User: The target is a bacterial histidine kinase: MSSDIPFPAPKTGKVTFTVQKNVADLRTLFHQLNNQLGIILANAELLESRSDRNDVTVRARHIVSSTVEAIALTDSIRDCTGCSGK

The starting nanobody, numbered sequentially, is: QVQLQESGGGLVQAGGSLRLSCAASGSSDSTFANGWYRQAPGKQRELLASIFNEDDTVYADSVKDRFTISRDNAKNTVYLQINSLKPEDTAVYYCNSRIFNPDRNVDLYWGQGTQVTVSS

Predicted starting complex, target first:
Amino acid sequence: MSSDIPFPAPKTGKVTFTVQKNVADLRTLFHQLNNQLGIILANAELLESRSDRNDVTVRARHIVSSTVEAIALTDSIRDCTGCSGK
Amino acid sequence: QVQLQESGGGLVQAGGSLRLSCAASGSSDSTFANGWYRQAPGKQRELLASIFNEDDTVYADSVKDRFTISRDNAKNTVYLQINSLKPEDTAVYYCNSRIFNPDRNVDLYWGQGTQVTVSS
């Protein structure tokens, strides 16, 4: 009983394309992900230092902290997948 | 064990320009991001510009029309071109670098700063 149960492939190109792109371009995708996390980090720092509102500053500080952790996790994931980019 | 050294500051008349440099020693391919910040007397240090891999950038709105961050990887140096300077740009300018370390953390290194003074 394999998974030949019919989810026929009416959208095959779409799903297949996404999976193949992710596998073939993992190094590029890690770079893109880290760049987006960097943009998030920088904008959170701007909010933290420039807002007069304590609630905004507190949320921005949490975003900064969580984003740094996410960046470190992407590096660990990259290392596990063999896409080392030291 | 990364050391950052800013240079290029000084005294300049309003309307002038300076190019600040941030030279890294011990830097490696593991740099995640570089940023330029400034701190005026009695104020908090504020982000001006960041640069990431693929040369993506973020700028503070207050400076995006006048400041440009760039990088020369062959020289391990990050630059901040600061144009159309105003007296309110007077501050100590700092660079930083966020670097992946072998322990799978991201370390933050700061330079010691370079003074920019804009006279009216």

Reply: All structures and binding outcomes here are predictions from modelled complexes, not measurements.

User: Would you expect the binder substitutions N to Q at position 53 and D to N at position 56 to destabilise the complex?

Reply: No, the complex is predicted to be stabilised, and this mutant becomes the running best. Q53 keeps the backbone hydrogen bond to target N35 and adds a hydrogen bond to target H31, perhaps through its longer reach. N56 only grazes N35, where D56 makes a hydrogen bond. Neither substitution can be credited alone.

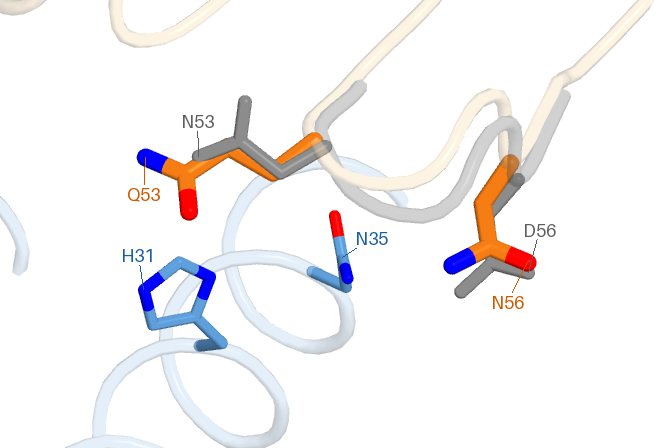
N to Q at 53 and D to N at 56 near target H31 and N35, with old side chains gray, new ones orange and target residues blue. In every panel, a dashed line is a polar contact in that particular model; the discussion ignores those that don't recur across predictions.

User: What verdict would you give V to I at position 58?

Reply: Neutral; predicted binding is about flat, so V58 stays. Both hydrophobic side chains rest against target I39 and A42, and the extra carbon finds no new partner.

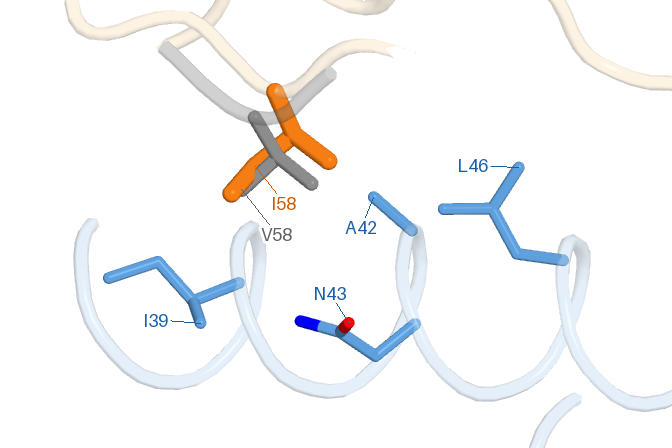
V to I at 58, with target I39 and A42.

User: Rate V to T at position 58 plus R to T at position 104 as positive, negative or null for affinity.

Reply: Strongly negative, in the prediction. No reliable binding pose emerges. Threonine brings a hydroxyl to the spot facing hydrophobic target I39 and A42, and removing R104 forfeits a salt bridge to target D79. Either could contribute.

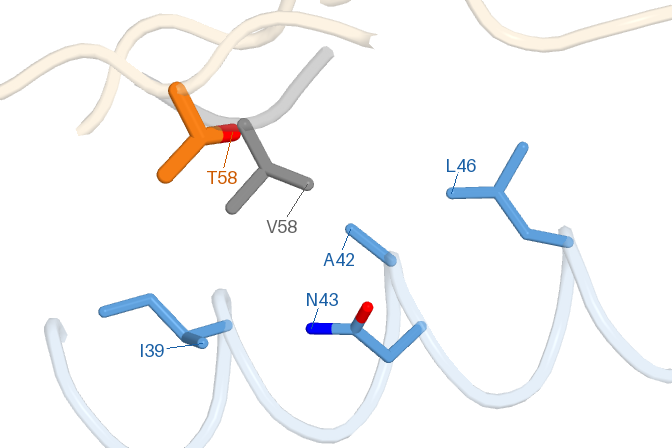
V to T at 58, with target I39 and A42.

User: What does F to E at position 100 do to binding?

Reply: It greatly weakens predicted binding, leaving the binder without a dependable placement. In this CDR3 position, F100 lies against target I71 and D75. Glutamate probably sacrifices that hydrophobic cover while setting a negative charge beside the acidic D75.

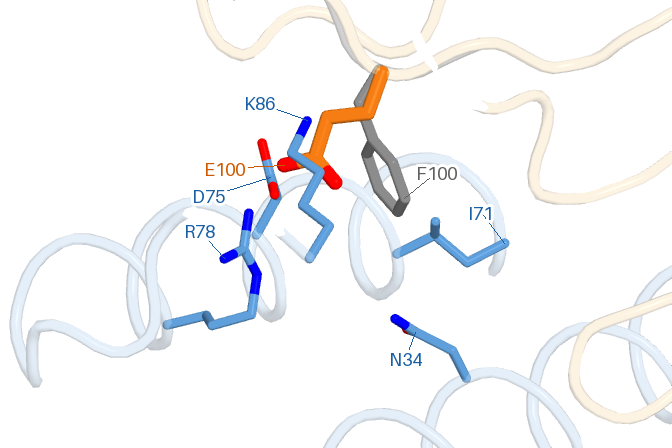
F to E at 100, overlaid on the earlier pose, with target I71 and D75.

User: Would you expect F to W at position 100 with V to F at position 106 to destabilise the complex?

Reply: Yes, the model has it severely destabilised. W100 hydrogen bonds to target D75 but leaves target I71, while residue 106 shifts from target I71 and A72 to V68 and I71. Two enlarged side chains may crowd this patch, despite the new bond.

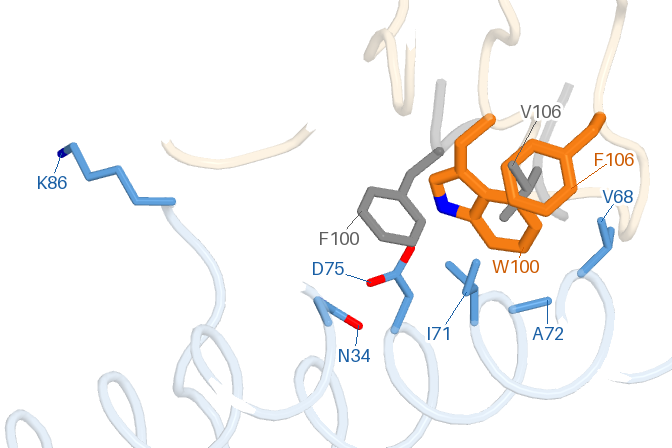
F to W at 100 and V to F at 106, with target V68, I71 and D75.

User: What is your verdict on F to I at position 32 with E to P at position 54?

Reply: Very unfavourable; predicted binding drops sharply, and the pose is uncertain. The ring of F32, in CDR1, spans target N34, G38 and I71, which branched isoleucine may be unable to do. E54 only brushes target H31, but proline could distort CDR2.

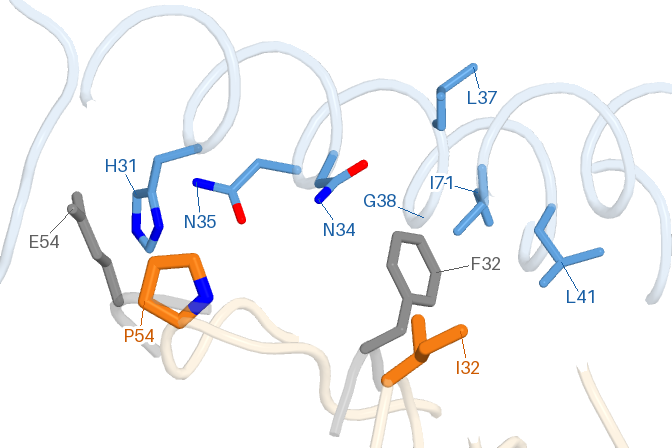
F to I at 32 and E to P at 54, with target H31, N34, G38 and I71.

User: How would you rate F to L at position 32 plus N to I at position 101 for affinity?

Reply: Heavily negative, by prediction, with no convincing pose. Binder N101 has no stable contact to lose, so suspicion falls on the missing ring at 32, although an effect on CDR3 shape is possible.

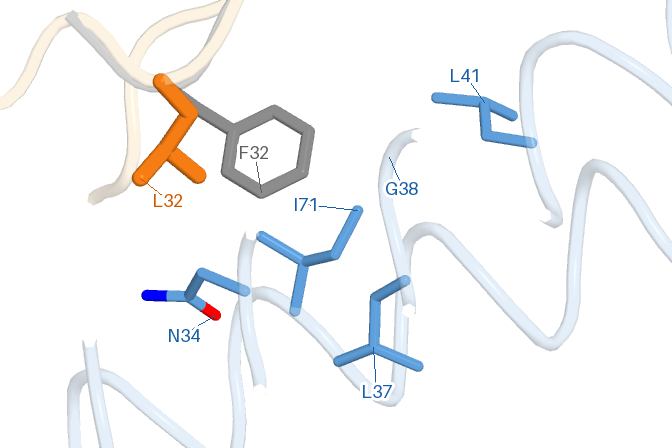
F to L at 32, overlaid on the earlier pose, with target N34, G38 and I71.

User: What does F to V at position 52 do to binding?

Reply: It strengthens predicted binding and is carried into the running best. F52 touches target G38 and I39, whereas V52 touches only G38. The smaller side chain seems to let the binder resettle. Its framework gains a backbone hydrogen bond from L47 to target S49, while A60 packs against target R50 and S62 hydrogen bonds to it. In exchange, binder Y37 loses its hydrogen bond to target E45, and binder L47 and V58 leave target A42 and I39, respectively.

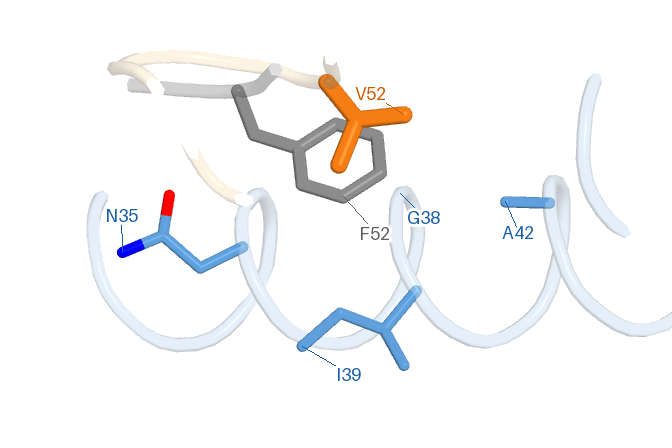
F to V at 52, with target G38 and I39.

User: Would you expect F to Q at position 32 with Y to F at position 59 to destabilise the complex?

Reply: Yes, greatly, according to the model, which finds no trustworthy pose. F32 now also reaches target L41, and polar glutamine is probably a poor replacement there. Binder Y59 merely skims target L46, making it the less likely cause.

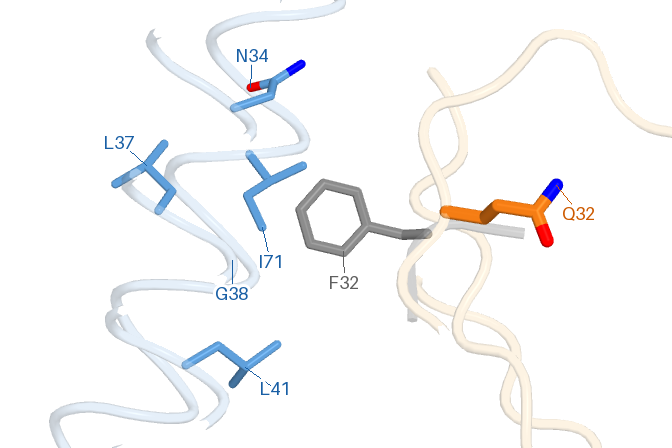
F to Q at 32, with target N34, G38, L41 and I71.

User: What verdict would you give D to F at position 29?

Reply: Neutral; computed binding hardly moves, and D29 stays. Neither side chain holds a contact with the target. Elsewhere, binder R104 loses its salt bridge to target D79 without apparent cost.

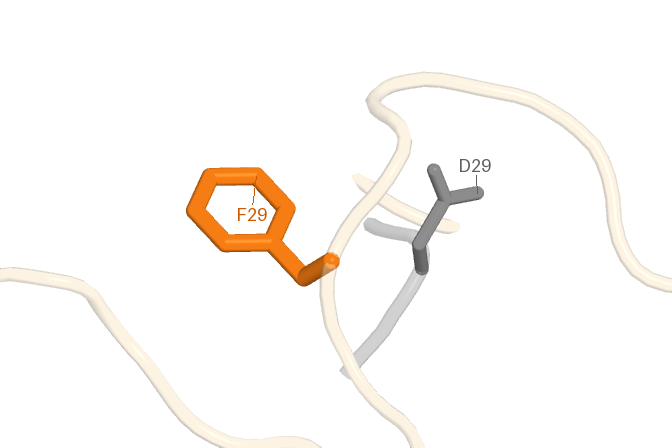
D to F at 29, with no target residue close enough to draw.

User: Rate R to N at position 98 plus V to L at position 106 for affinity.

Reply: Strongly negative, the prediction says. R98 lays its long chain against target L41 and forms a salt bridge with target E45. Short, neutral N98 loses the bridge and scarcely reaches L41, a plausible cause. Residue 106 keeps target V68 and trades A72 for I71. New contacts elsewhere, including a bridge from binder R104 to target D75, do not compensate.

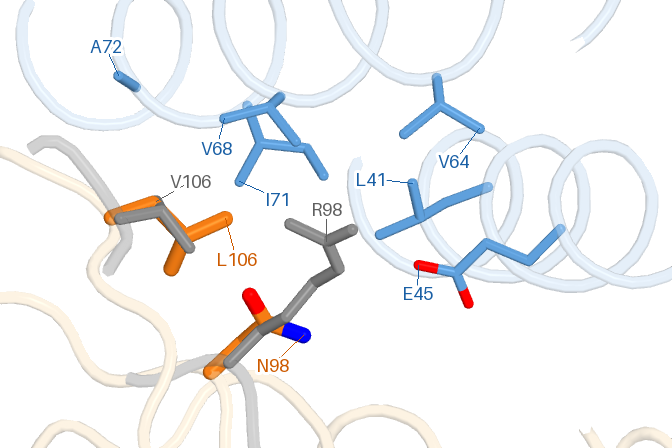
R to N at 98 and V to L at 106, with target L41, E45, V68 and I71.

User: What do Q to G at position 53 and N to T at position 56 do to binding?

Reply: Nothing notable; predicted binding holds steady, and the running best stands. Glycine gives up most of Q53's packing against target N34 and N35. Residue 56 exchanges the hydrogen bond it now has with N35 for contact with target I39. These changes may offset each other, or both positions may be tolerant.

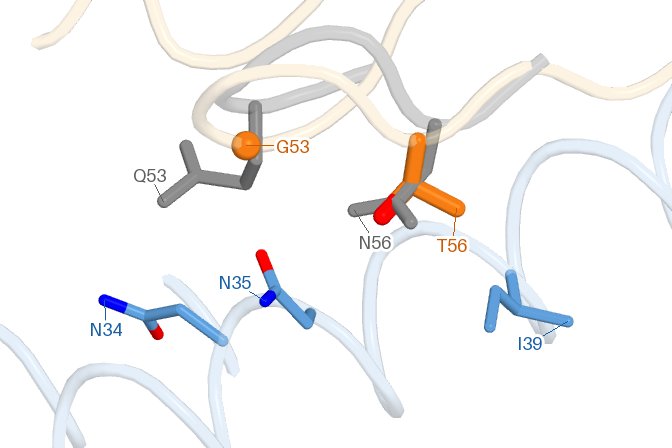
Q to G at 53 and N to T at 56, with target N34, N35 and I39.

User: Would you expect R to A at position 104 to destabilise the complex?

Reply: No, predicted stability stays about the same, and R104 is retained. Alanine loses the salt bridge to target D79 and has only glancing contact with target A72 and S76. The bridge seems dispensable, perhaps because water competes for charges at the interface's edge.

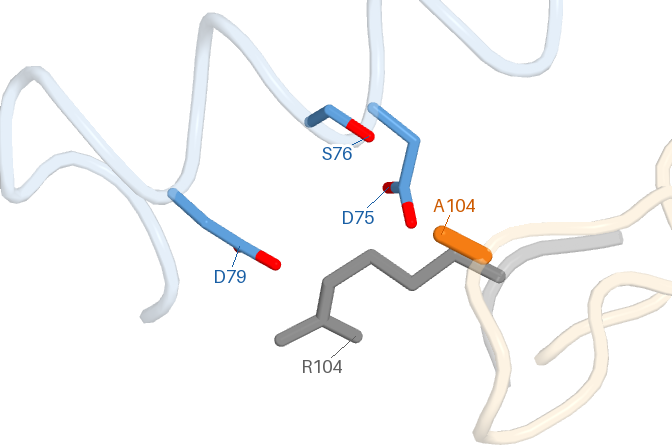
R to A at 104, with target S76 and D79.

User: What is your verdict on F to L at position 32 with R to T at position 104?

Reply: Very unfavourable; modelled binding falls steeply. L32 keeps target I71 but loses N34, G38 and L41, and binder F100 also comes off I71. T104 makes no lasting contact. Since alanine is tolerated at 104, the lost ring is the likelier cause.

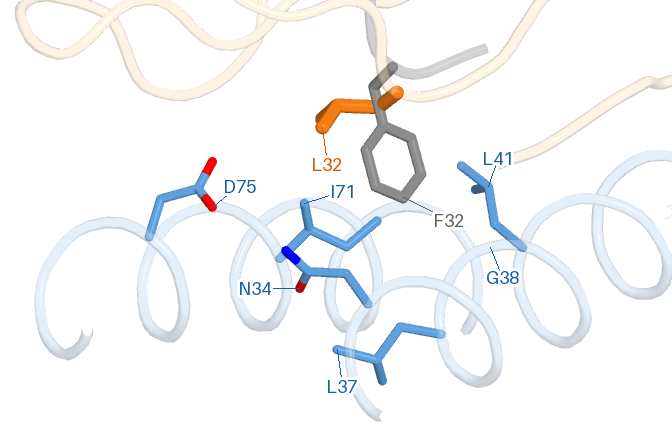
F to L at 32, with target N34, G38, L41 and I71.

User: Is F to V at position 32 positive, negative or null for affinity?

Reply: Strongly negative in the model, with no credible pose. This substitution isolates position 32, and hydrophobicity alone appears insufficient. Target G38 has no side chain, probably leaving a hollow that a flat ring covers and valine cannot.

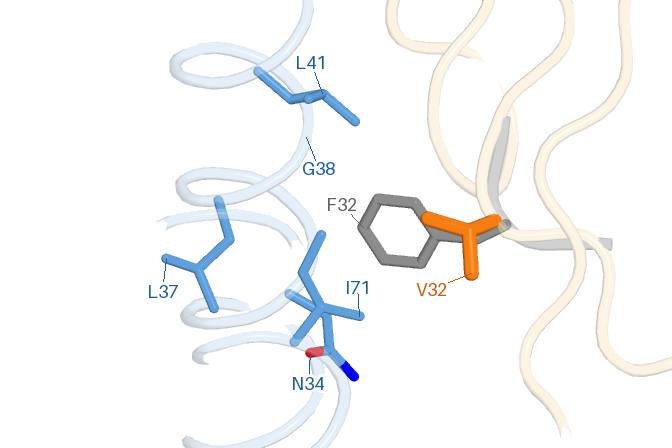
F to V at 32, overlaid on the earlier pose, with target N34, G38, L41 and I71.

User: What do R to Q at position 98 and R to I at position 104 do to binding?

Reply: They weaken predicted binding drastically, and no pose can be trusted. Both charges that pair with target E45 and D79 are removed. Given the tolerance for alanine at 104, R98 probably matters more.

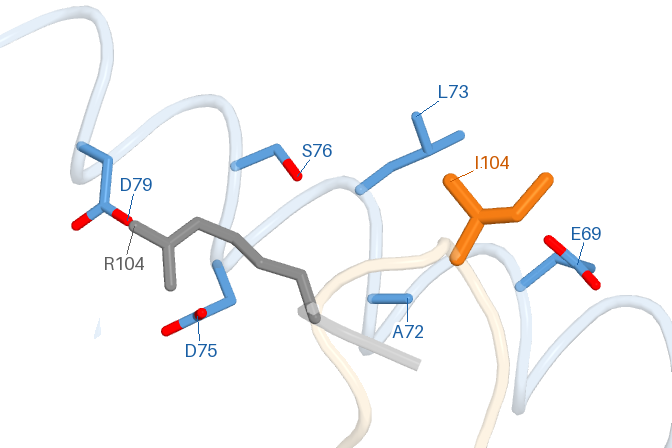
R to I at 104, overlaid on the earlier pose, with target S76 and D79.

User: Would you expect E to G at position 54 with R to Y at position 98 to destabilise the complex?

Reply: Yes, it is predicted to be destabilised, though less severely. Y98 packs against target L41, E45 and V68 and hydrogen bonds to E45, which may only partly replace the salt bridge. G54 also loses E54's packing against target H31, so the cause is not isolated.

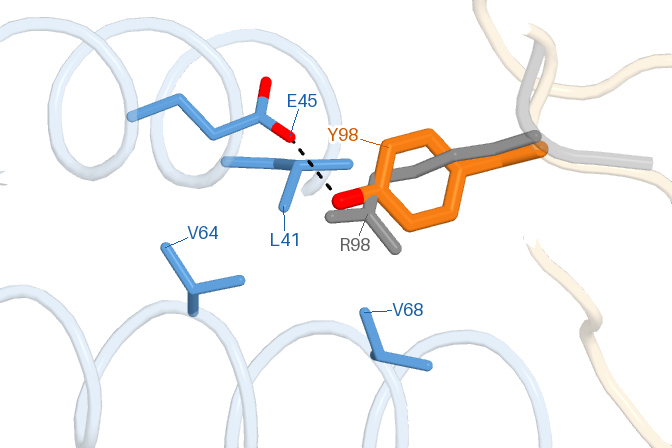
R to Y at 98, with target L41, E45 and V68.

User: What verdict would you give Q to H at position 53 with V to L at position 106?

Reply: Favourable; predicted binding goes up, and both join the running best. H53 keeps the packing against target N34 and N35 and adds a hydrogen bond to target H31. L106 exchanges target A72 for the larger hydrophobic I71 while keeping V68. Binder E54 also gains a hydrogen bond to N35, and R104 a salt bridge to target D75. The credit cannot be divided, but leucine's fit here further implicates position 98 in the earlier mutant containing L106.

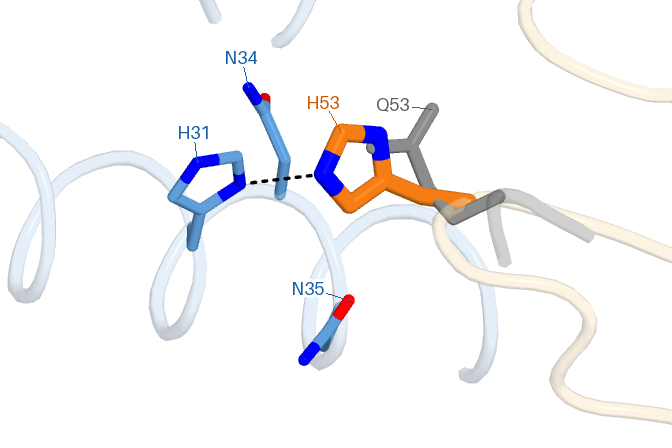
Q to H at 53, with target H31, N34 and N35.

User: Rate F to N at position 32 for affinity.

Reply: Strongly negative, as predicted, with no settled pose. Small, polar asparagine presumably cannot replace the ring's packing across target N34, G38 and I71.

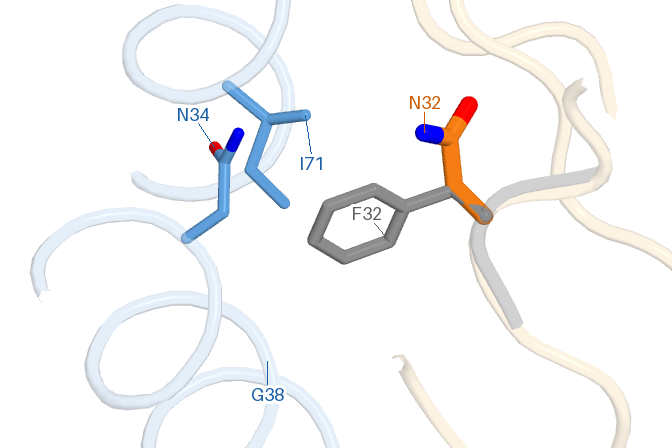
F to N at 32, overlaid on the earlier pose, with target N34, G38 and I71.

User: Which design is best overall?

Reply: The one carrying V52, H53, N56 and L106 is predicted to bind far better than the start, with a confidently modelled interface.

Its sequence is: QVQLQESGGGLVQAGGSLRLSCAASGSSDSTFANGWYRQAPGKQRELLASIVHEDNTVYADSVKDRFTISRDNAKNTVYLQINSLKPEDTAVYYCNSRIFNPDRNLDLYWGQGTQVTVSS

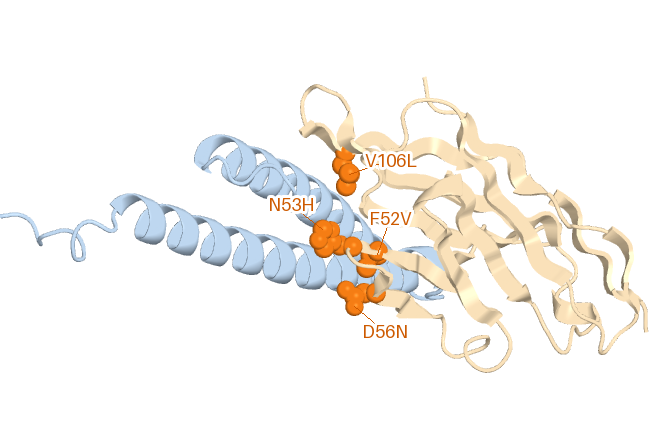
The final complex, with the target pale blue, the binder pale orange and side chains that differ from the start as orange spheres.

User: What does this target want from a binder?

Reply: The predictions favour phenylalanine at binder position 32, over target N34, G38 and I71, and at 100, against target I71 and D75. They also favour a long, positive side chain at 98 for target L41 and E45, although that position is only varied alongside others.

Around these anchors, they favour modest hydrophobic side chains: valine at 52, valine or isoleucine at 58, and leucine at 106. Hydrogen-bonding residues at 53, 54 and 56 suit target H31 and N35, while framework E46, L47, A60 and S62 engage target R50. Positions 29 and 104 appear more forgiving.

The predictions argue against aliphatic or polar replacements at 32, an acid at 100, removing the charge at 98, and enlarging 100 and 106 together.